# Mutating a minibinder against a Sneathia PRD domain-containing protein

The target is a PRD domain-containing protein from Sneathia, possibly a single domain of it.

Target sequence: MNELINRLNLLLKSGVLHEENMKTVLNMLNYLKEKYDLNLTEENSSMLVTHIAMYLERKDKESIEGLDIDSLNELKESKKYTLALQIIQNLEKDVLGPINDSEKTFILAHLINFLEGVDRV

Starting binder sequence: DEDDDDEIEKKKEKFGSLMKRLLRRWDRYYDKIERKLDKYDEKKGDGDGDDDDDDFVEPLRQVLAMLKEDMKRYFKQFERSLEKLEKKQ

In silico complex, binder last:
Amino acid sequence: MNELINRLNLLLKSGVLHEENMKTVLNMLNYLKEKYDLNLTEENSSMLVTHIAMYLERKDKESIEGLDIDSLNELKESKKYTLALQIIQNLEKDVLGPINDSEKTFILAHLINFLEGVDRV
Amino acid sequence: DEDDDDEIEKKKEKFGSLMKRLLRRWDRYYDKIERKLDKYDEKKGDGDGDDDDDDFVEPLRQVLAMLKEDMKRYFKQFERSLEKLEKKQ
């Protein structure tokens, strides 16, 4: 059984995640597999996937404060930075809709951490 | 070499600062869900032990536990990455 889907079902059962946003998260998992050959699992992406779920639940209500400039400069040093930017742009177009700049910084951080973790394994 | 040691220490501090921001974000998720659980308890007028009244209270408690385990797991992954970096030196 896929532990990542179990995580999402728990979020859904608790009322933290609603069905339309659950559908968007599942679409994102499929999109990343089909377009980038990225297989998201509980072990490699639990925090990225959970953050996206939480982002979707708040996107029309509130925004979080973005990462500071020192954290952003650290992310720019990653070999995965350019790829992560491309993935976010495509996710905005095809899956998530427009993402404001402050929210984008945290999604970028989680995505880079995921991409770096995949290479480590 | 003193310059090499300073560069490695600066990288550790920067990486730790980003990780602290990510963990703080997770802690804010935890706090938001905890407040949601508290509001359910307040509206019902009951203490935490009345599981029969609310089918989604137990799943909310499980989400809190999950977020706490996420923070522990992420911190352990960070410690392992630092150990490998130090051994490569």

All structures here, and every reported gain, loss or neutral effect, are computed estimates rather than measurements.

## Nonpolar and charged contacts along the binder's helices

The first variant combines M66F and D70F in helix 2, and it is a far poorer predicted binder than the start. Binder Met66 originally lies against target Arg7 and Leu11, while binder Asp70 forms a salt bridge with that arginine. The variant cannot be placed reliably; the bulky rings may crowd this spot, and phenylalanine cannot replace the charge pairing.

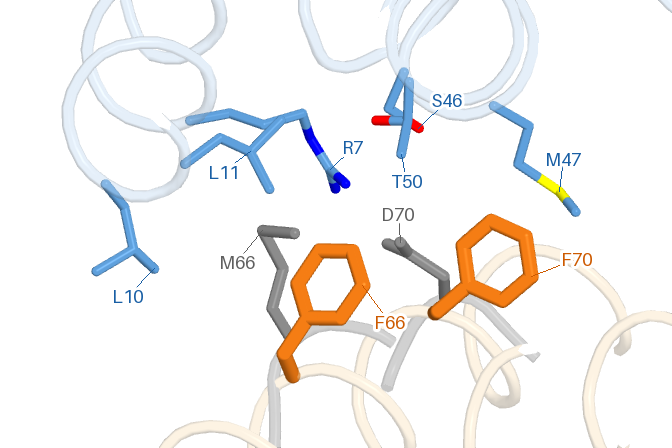
M66F and D70F near target Arg7, Leu11 and Met47, with the variant laid onto the earlier pose, old side chains gray, new ones orange and target residues blue. In every panel, a dashed line is a polar contact in that particular model; some don't hold up in repeat predictions, and the text doesn't count them.

K14L in helix 1 with L60N in helix 2 gives a large predicted loss. Binder Lys14 had paired with target Glu77, and binder Leu60 had rested on target Ser14. No dependable pose emerges, so lost charge and lost nonpolar packing are both possible causes.

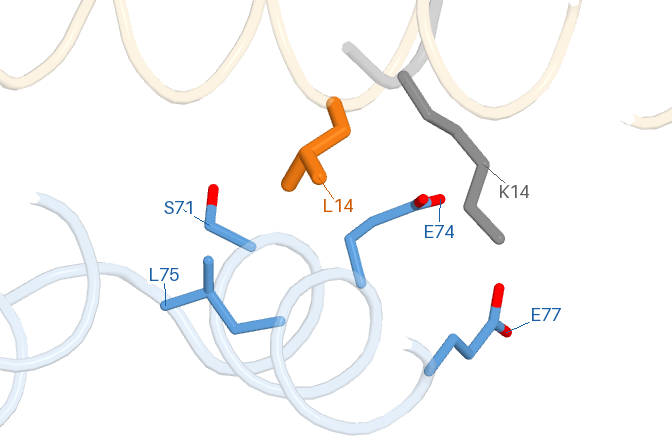
K14L beside target Ser71, Glu74, Leu75 and Glu77.

With R21W and Y29E, both in helix 1, the modelled interaction is about as strong as before. Binder Trp21 gives up arginine's hydrogen bond to the target Gly66 backbone, but spreads over target Glu65, Leu67 and Phe106 and bonds to Asp68. Binder Glu29 trades tyrosine's hydrogen bonds to target His51 and Arg58 for a salt bridge with Arg58. These exchanges may balance out, and the starting design is retained.

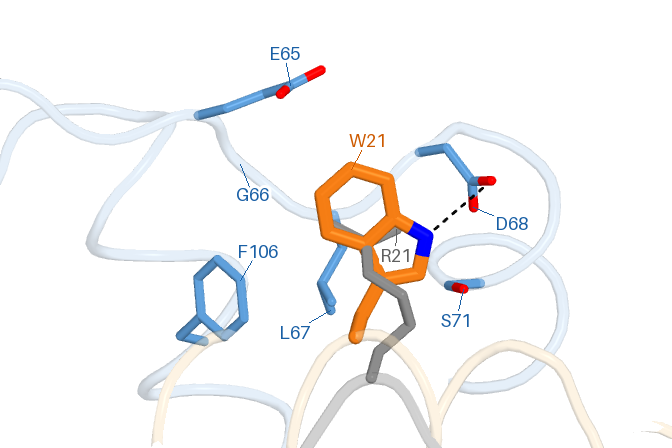
R21W among target Glu65, Gly66, Leu67, Asp68 and Phe106.

The helix 2 pair P59E and Y74K is far inferior by the score. Binder Pro59 had contacted target Lys13 and Ser14, and binder Tyr74 had covered target Met47. Charged side chains may suit these packing sites poorly, although no trustworthy pose is available to show it.

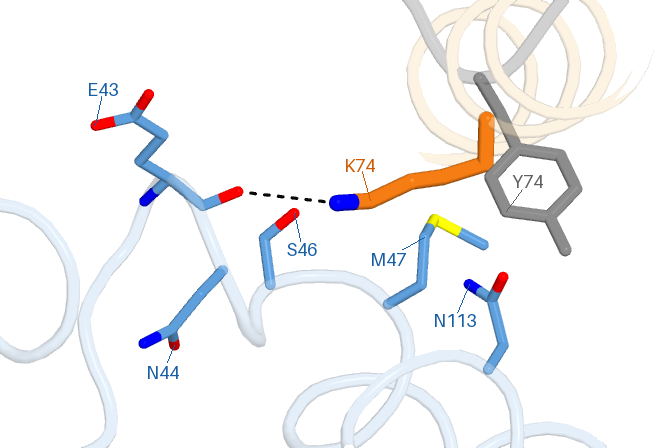
Y74K near target Ser46, Met47 and Asn113.

K14R and L18Y in helix 1, together with R73K in helix 2, leave predicted binding essentially unchanged. Binder Arg14 lies against target Glu74 instead of pairing with Glu77. Binder Tyr18 keeps leucine's contacts with target Ser71, Glu74 and Leu75, exchanges Leu67 for Ala109, and adds backbone hydrogen bonds. Binder Lys73 makes no lasting contact, whereas the arginine sat near the like-charged target Arg7. None of these mutations is kept.

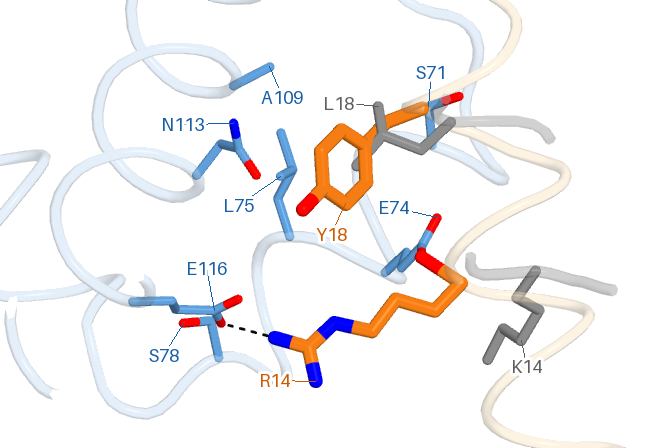
L18Y and K14R with target Ser71, Glu74, Leu75 and Ala109.

A variant with K14S and Y29H in helix 1 is expected to be a much weaker binder, and its placement is uncertain. Serine cannot maintain the salt bridge to target Glu77. Histidine may be too short for tyrosine's bonds to target His51 and Arg58, and it lacks the negative charge that glutamate offered.

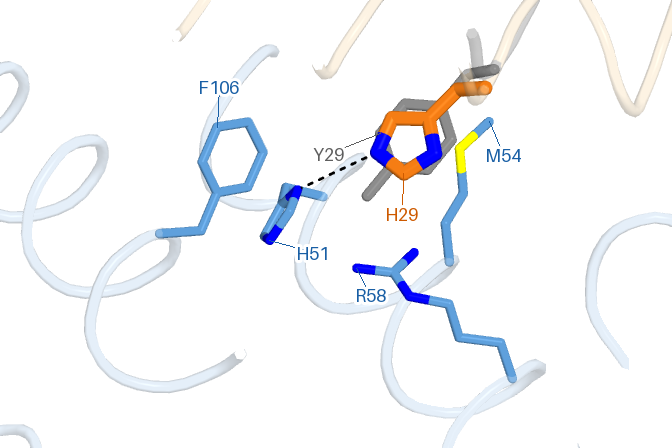
Y29H facing target His51, Met54, Arg58 and Phe106.

I33L in helix 1, with D70T and Y74T in helix 2, makes the modelled interaction much weaker. The original residues contact target Val16, Arg7 and Met47, respectively. The threonines remove a charge and a broad ring, and both favor helices only modestly, but without a reliable pose the cause stays open.

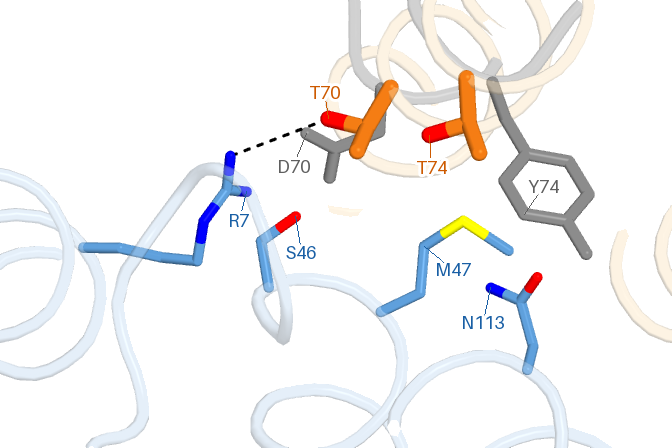
D70T and Y74T near target Arg7, Ser46, Met47 and Asn113.

Combining L22K in helix 1 with P59S in helix 2 brings a large predicted loss and no settled pose. Binder Leu22 had nestled against target Phe106 and His110, where burying a lysine could be costly. Serine also puts a polar group where proline met target Lys13 and Ser14.

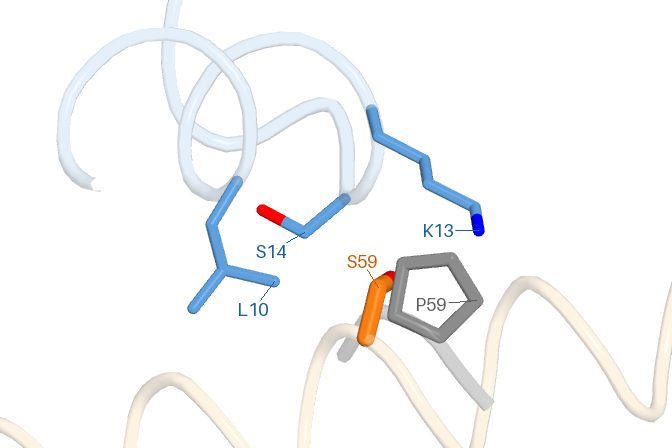
P59S beside target Leu10, Lys13 and Ser14.

## Around the target's Glu74

The variant with K11R in helix 1 and P59A in helix 2 is a better predicted binder. Binder Lys11 had no persistent contact, whereas Arg11 forms a salt bridge with target Glu74 and lies against Glu77. Binder Ala59 preserves the contacts with target Lys13 and Ser14 and may steady its helix. Elsewhere, binder Arg21 gains a bond to the target Glu65 backbone, while binder Lys14 loses its salt bridge and Phe15 its backbone hydrogen bond. Either mutation could drive the gain, and both enter the best design so far.

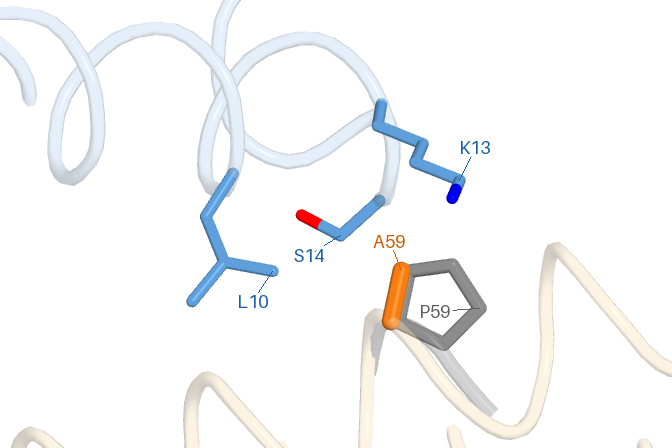
P59A beside target Leu10, Lys13 and Ser14.

Adding K14N and F15A in helix 1 and S81K in helix 2 makes the modelled interaction stronger. Binder Asn14 settles against target Asp70 and Glu74, which the lysine had come to graze only lightly. Binder Ala15 still touches target Glu74 despite losing the ring. Binder Lys81 forms a salt bridge to that glutamate where serine made no regular contact, and binder Arg11 now also pairs with target Glu77. Better charge matching is a plausible explanation, and all three mutations join the best design so far.

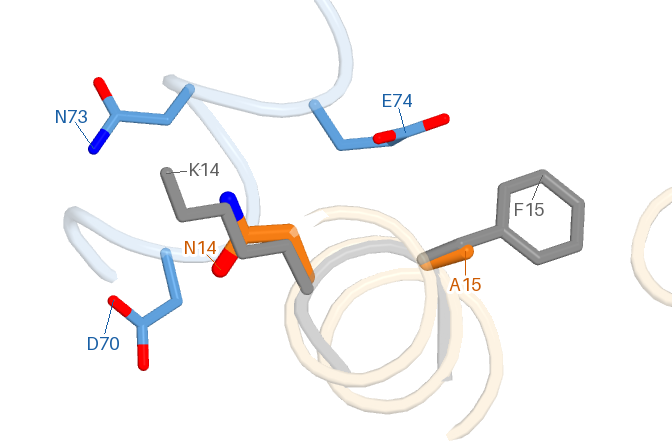
K14N and F15A with target Asp70, Asn73 and Glu74.

## The middle of the interface and its flanks

K10Q and R25Q in helix 1, plus L67F in helix 2, yield no clear predicted change. Binder position 10 stays clear of the target. Binder Gln25 keeps contact with target Ile64 and Phe106, losing His51 but removing a positive charge near Arg58. Binder Phe67 rests on target Leu11 and Thr50, where leucine only brushed Thr50. The added packing brings no net benefit, and the mutations are dropped.

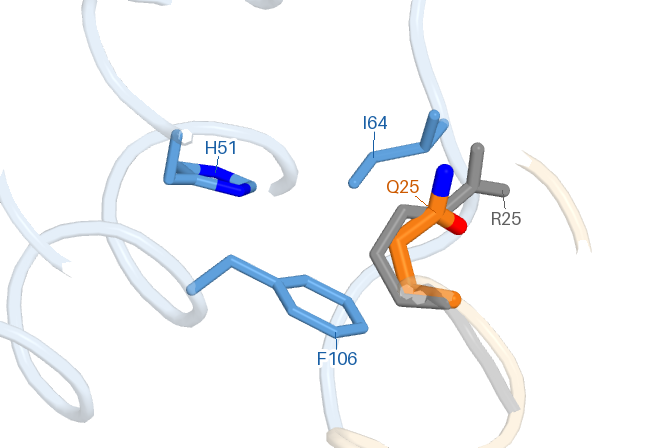
R25Q among target His51, Ile64 and Phe106.

M66L and Q77L in helix 2 are level with the best design so far by the score. Binder Leu66 keeps methionine's contact with target Arg7 but loses Leu11. Binder Leu77 just reaches target Arg120, where glutamine had no stable contact. New hydrogen bonds from binder Lys36 to target Ser14 and binder Asp70 to target Ser46 may compensate. Neither mutation is carried forward.

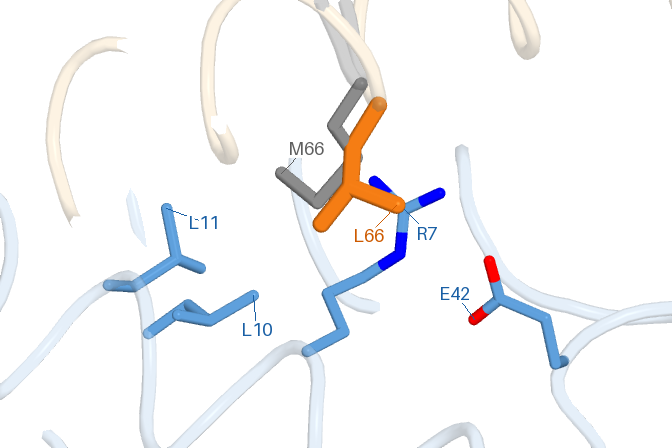
M66L near target Arg7, Leu10, Leu11 and Glu42.

R25Q and L67F without the mutation at position 10 are again neutral in the prediction, and are not adopted. As before, binder Gln25 lies on target Ile64 and Phe106, and binder Phe67 on target Leu11 and Thr50. The matching outcome suggests that K10Q matters little.

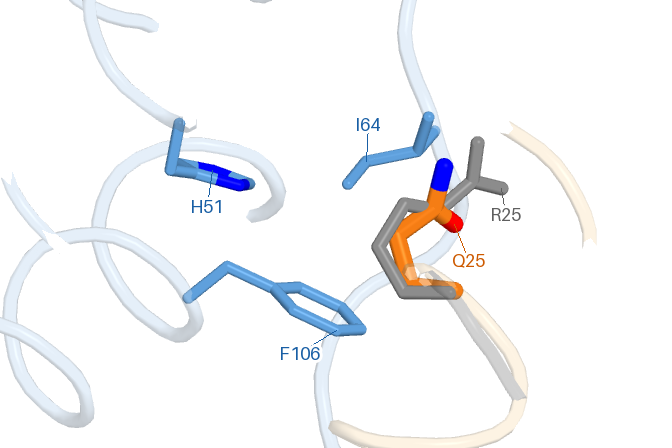
R25Q with target His51, Ile64 and Phe106.

Y29N in helix 1 with V63M in helix 2 produces a far poorer predicted binder, with no credible pose. Asparagine may not span the distance to target His51 and Arg58 as tyrosine does. The longer methionine may also fit badly where valine sat against target Leu10 and Leu11.

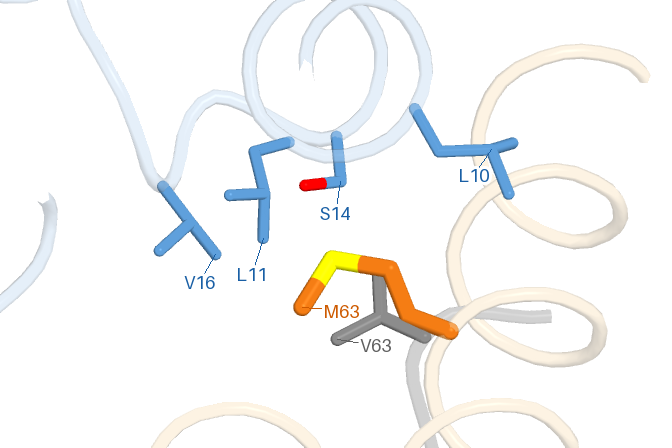
V63M beside target Leu10, Leu11, Ser14 and Val16.

R21G and W26G in helix 1 cause a predicted loss. Binder Arg21 had bonded to the backbone of target Glu65 and Gly66 and paired with Asp68; glycine merely skims Leu67 and Phe106. Binder Gly26 loses tryptophan's packing against target Met47, Thr50, His51 and His110, and binder Tyr29 loses its hydrogen bonds too. Both the missing side chains and glycine's tendency to loosen helices could contribute.

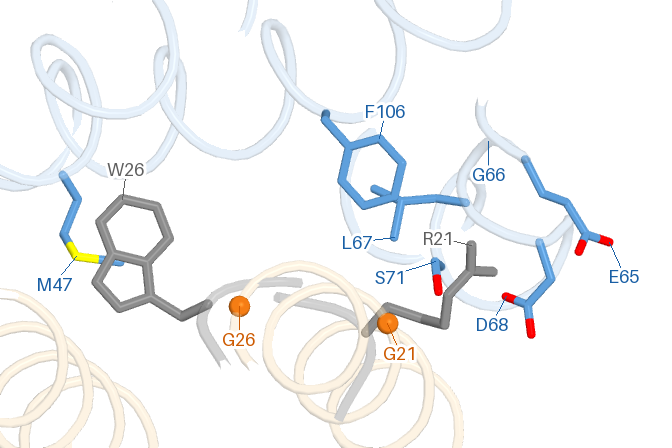
R21G and W26G with target Met47, Glu65, Gly66, Asp68 and Phe106.

With N14H in helix 1 and Q62W and M66Y in helix 2, the modelled interaction gets much weaker. Binder Asn14 had contacted target Asp70 and Glu74, binder Gln62 target Leu10, and binder Met66 target Arg7 and Leu11. The neighboring rings on helix 2 may cause crowding, though the pose is too uncertain to confirm this.

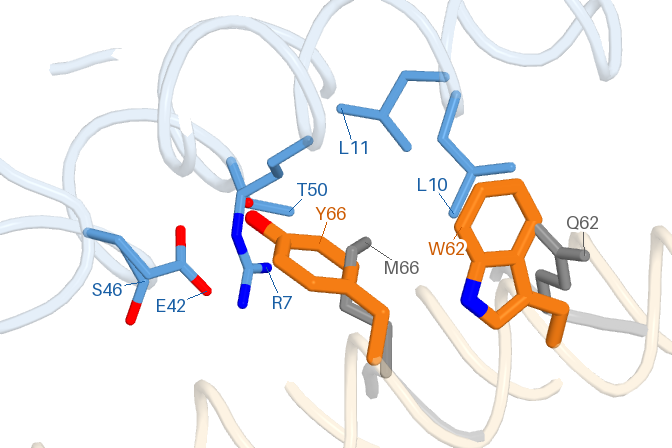
M66Y and Q62W near target Arg7, Leu10 and Leu11, with the variant laid onto the earlier pose.

L18I in helix 1, with F56M and V63T in helix 2, is inferior by the score. Binder Ile18 picks up target Glu74 but loses leucine's contact with Leu67 and its backbone bond to Ser71. Binder Met56 keeps target Ser14 but loses Gly15, and binder Thr63 only grazes the target leucines that valine covered. The salt bridge from binder Arg11 to target Glu77 also disappears. Looser packing in several places probably adds up.

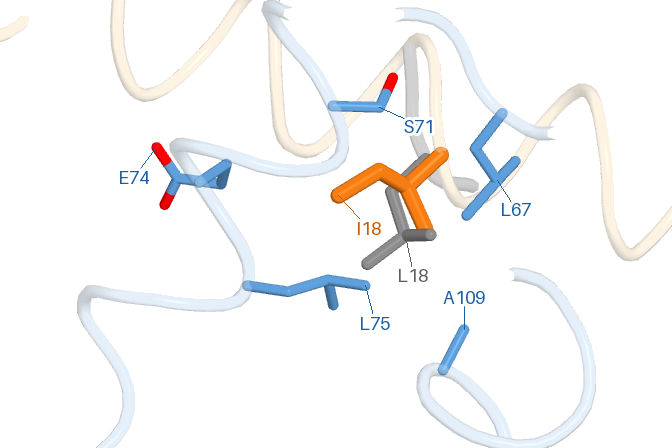
L18I among target Leu67, Ser71, Glu74, Leu75 and Ala109.

The variant carrying N14Y and W26F in helix 1 and M66Y in helix 2 is expected to bind far more weakly and has no reliable placement. The tyrosines add bulk beside target Asp70 and Glu74 and beside target Arg7 and Leu11. Phenylalanine offers less surface than tryptophan to target Met47, Thr50, His51 and His110. Any of these could be responsible.

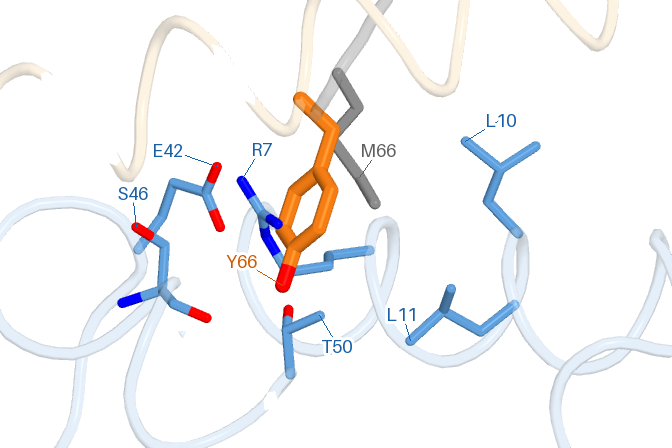
M66Y near target Arg7, Leu10 and Leu11, with the variant laid onto the earlier pose.

## The complex as a whole

The best design overall carries K11R, K14N, F15A, P59A and S81K. It is a far better predicted binder than the start, with a confidently modelled interface.

Final binder sequence: DEDDDDEIEKRKENAGSLMKRLLRRWDRYYDKIERKLDKYDEKKGDGDGDDDDDDFVEALRQVLAMLKEDMKRYFKQFERKLEKLEKKQ

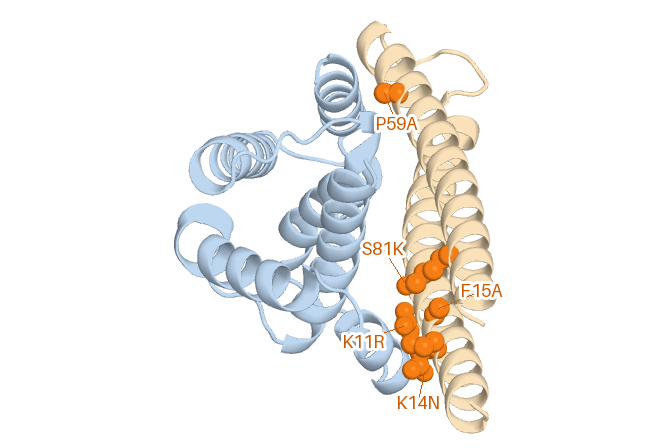
The whole final complex, with the target pale blue, the binder pale orange and side chains that differ from the start as orange spheres.

The predictions favor positive side chains at binder positions 11 and 81, facing the target's acidic Glu74 and, for position 11, Glu77. Compact Asn14 and Ala15 fit alongside them, and alanine suits binder position 59. Because these mutations arrive in groups, their individual contributions are unresolved.

They also favor keeping the nonpolar contacts of binder Leu18, Leu22 and Trp26 in helix 1, and Phe56, Leu60, Val63, Met66 and Tyr74 in helix 2. Polar anchors complete the interface: binder Arg21 at the target loop from Glu65 to Asp68, binder Tyr29 at target His51 and Arg58, and binder Asp70 at target Arg7. Tyr18, Trp21, Gln25, Glu29, Leu66 and Phe67 appear tolerated in the binder in the combinations tried, without a predicted gain.

The choices to avoid, judging from combined mutations, are aromatic rings at binder position 66, loss of the negative charge at 70, glycines at 21 and 26, and polar or charged replacements at packing positions 22, 60, 63 and 74.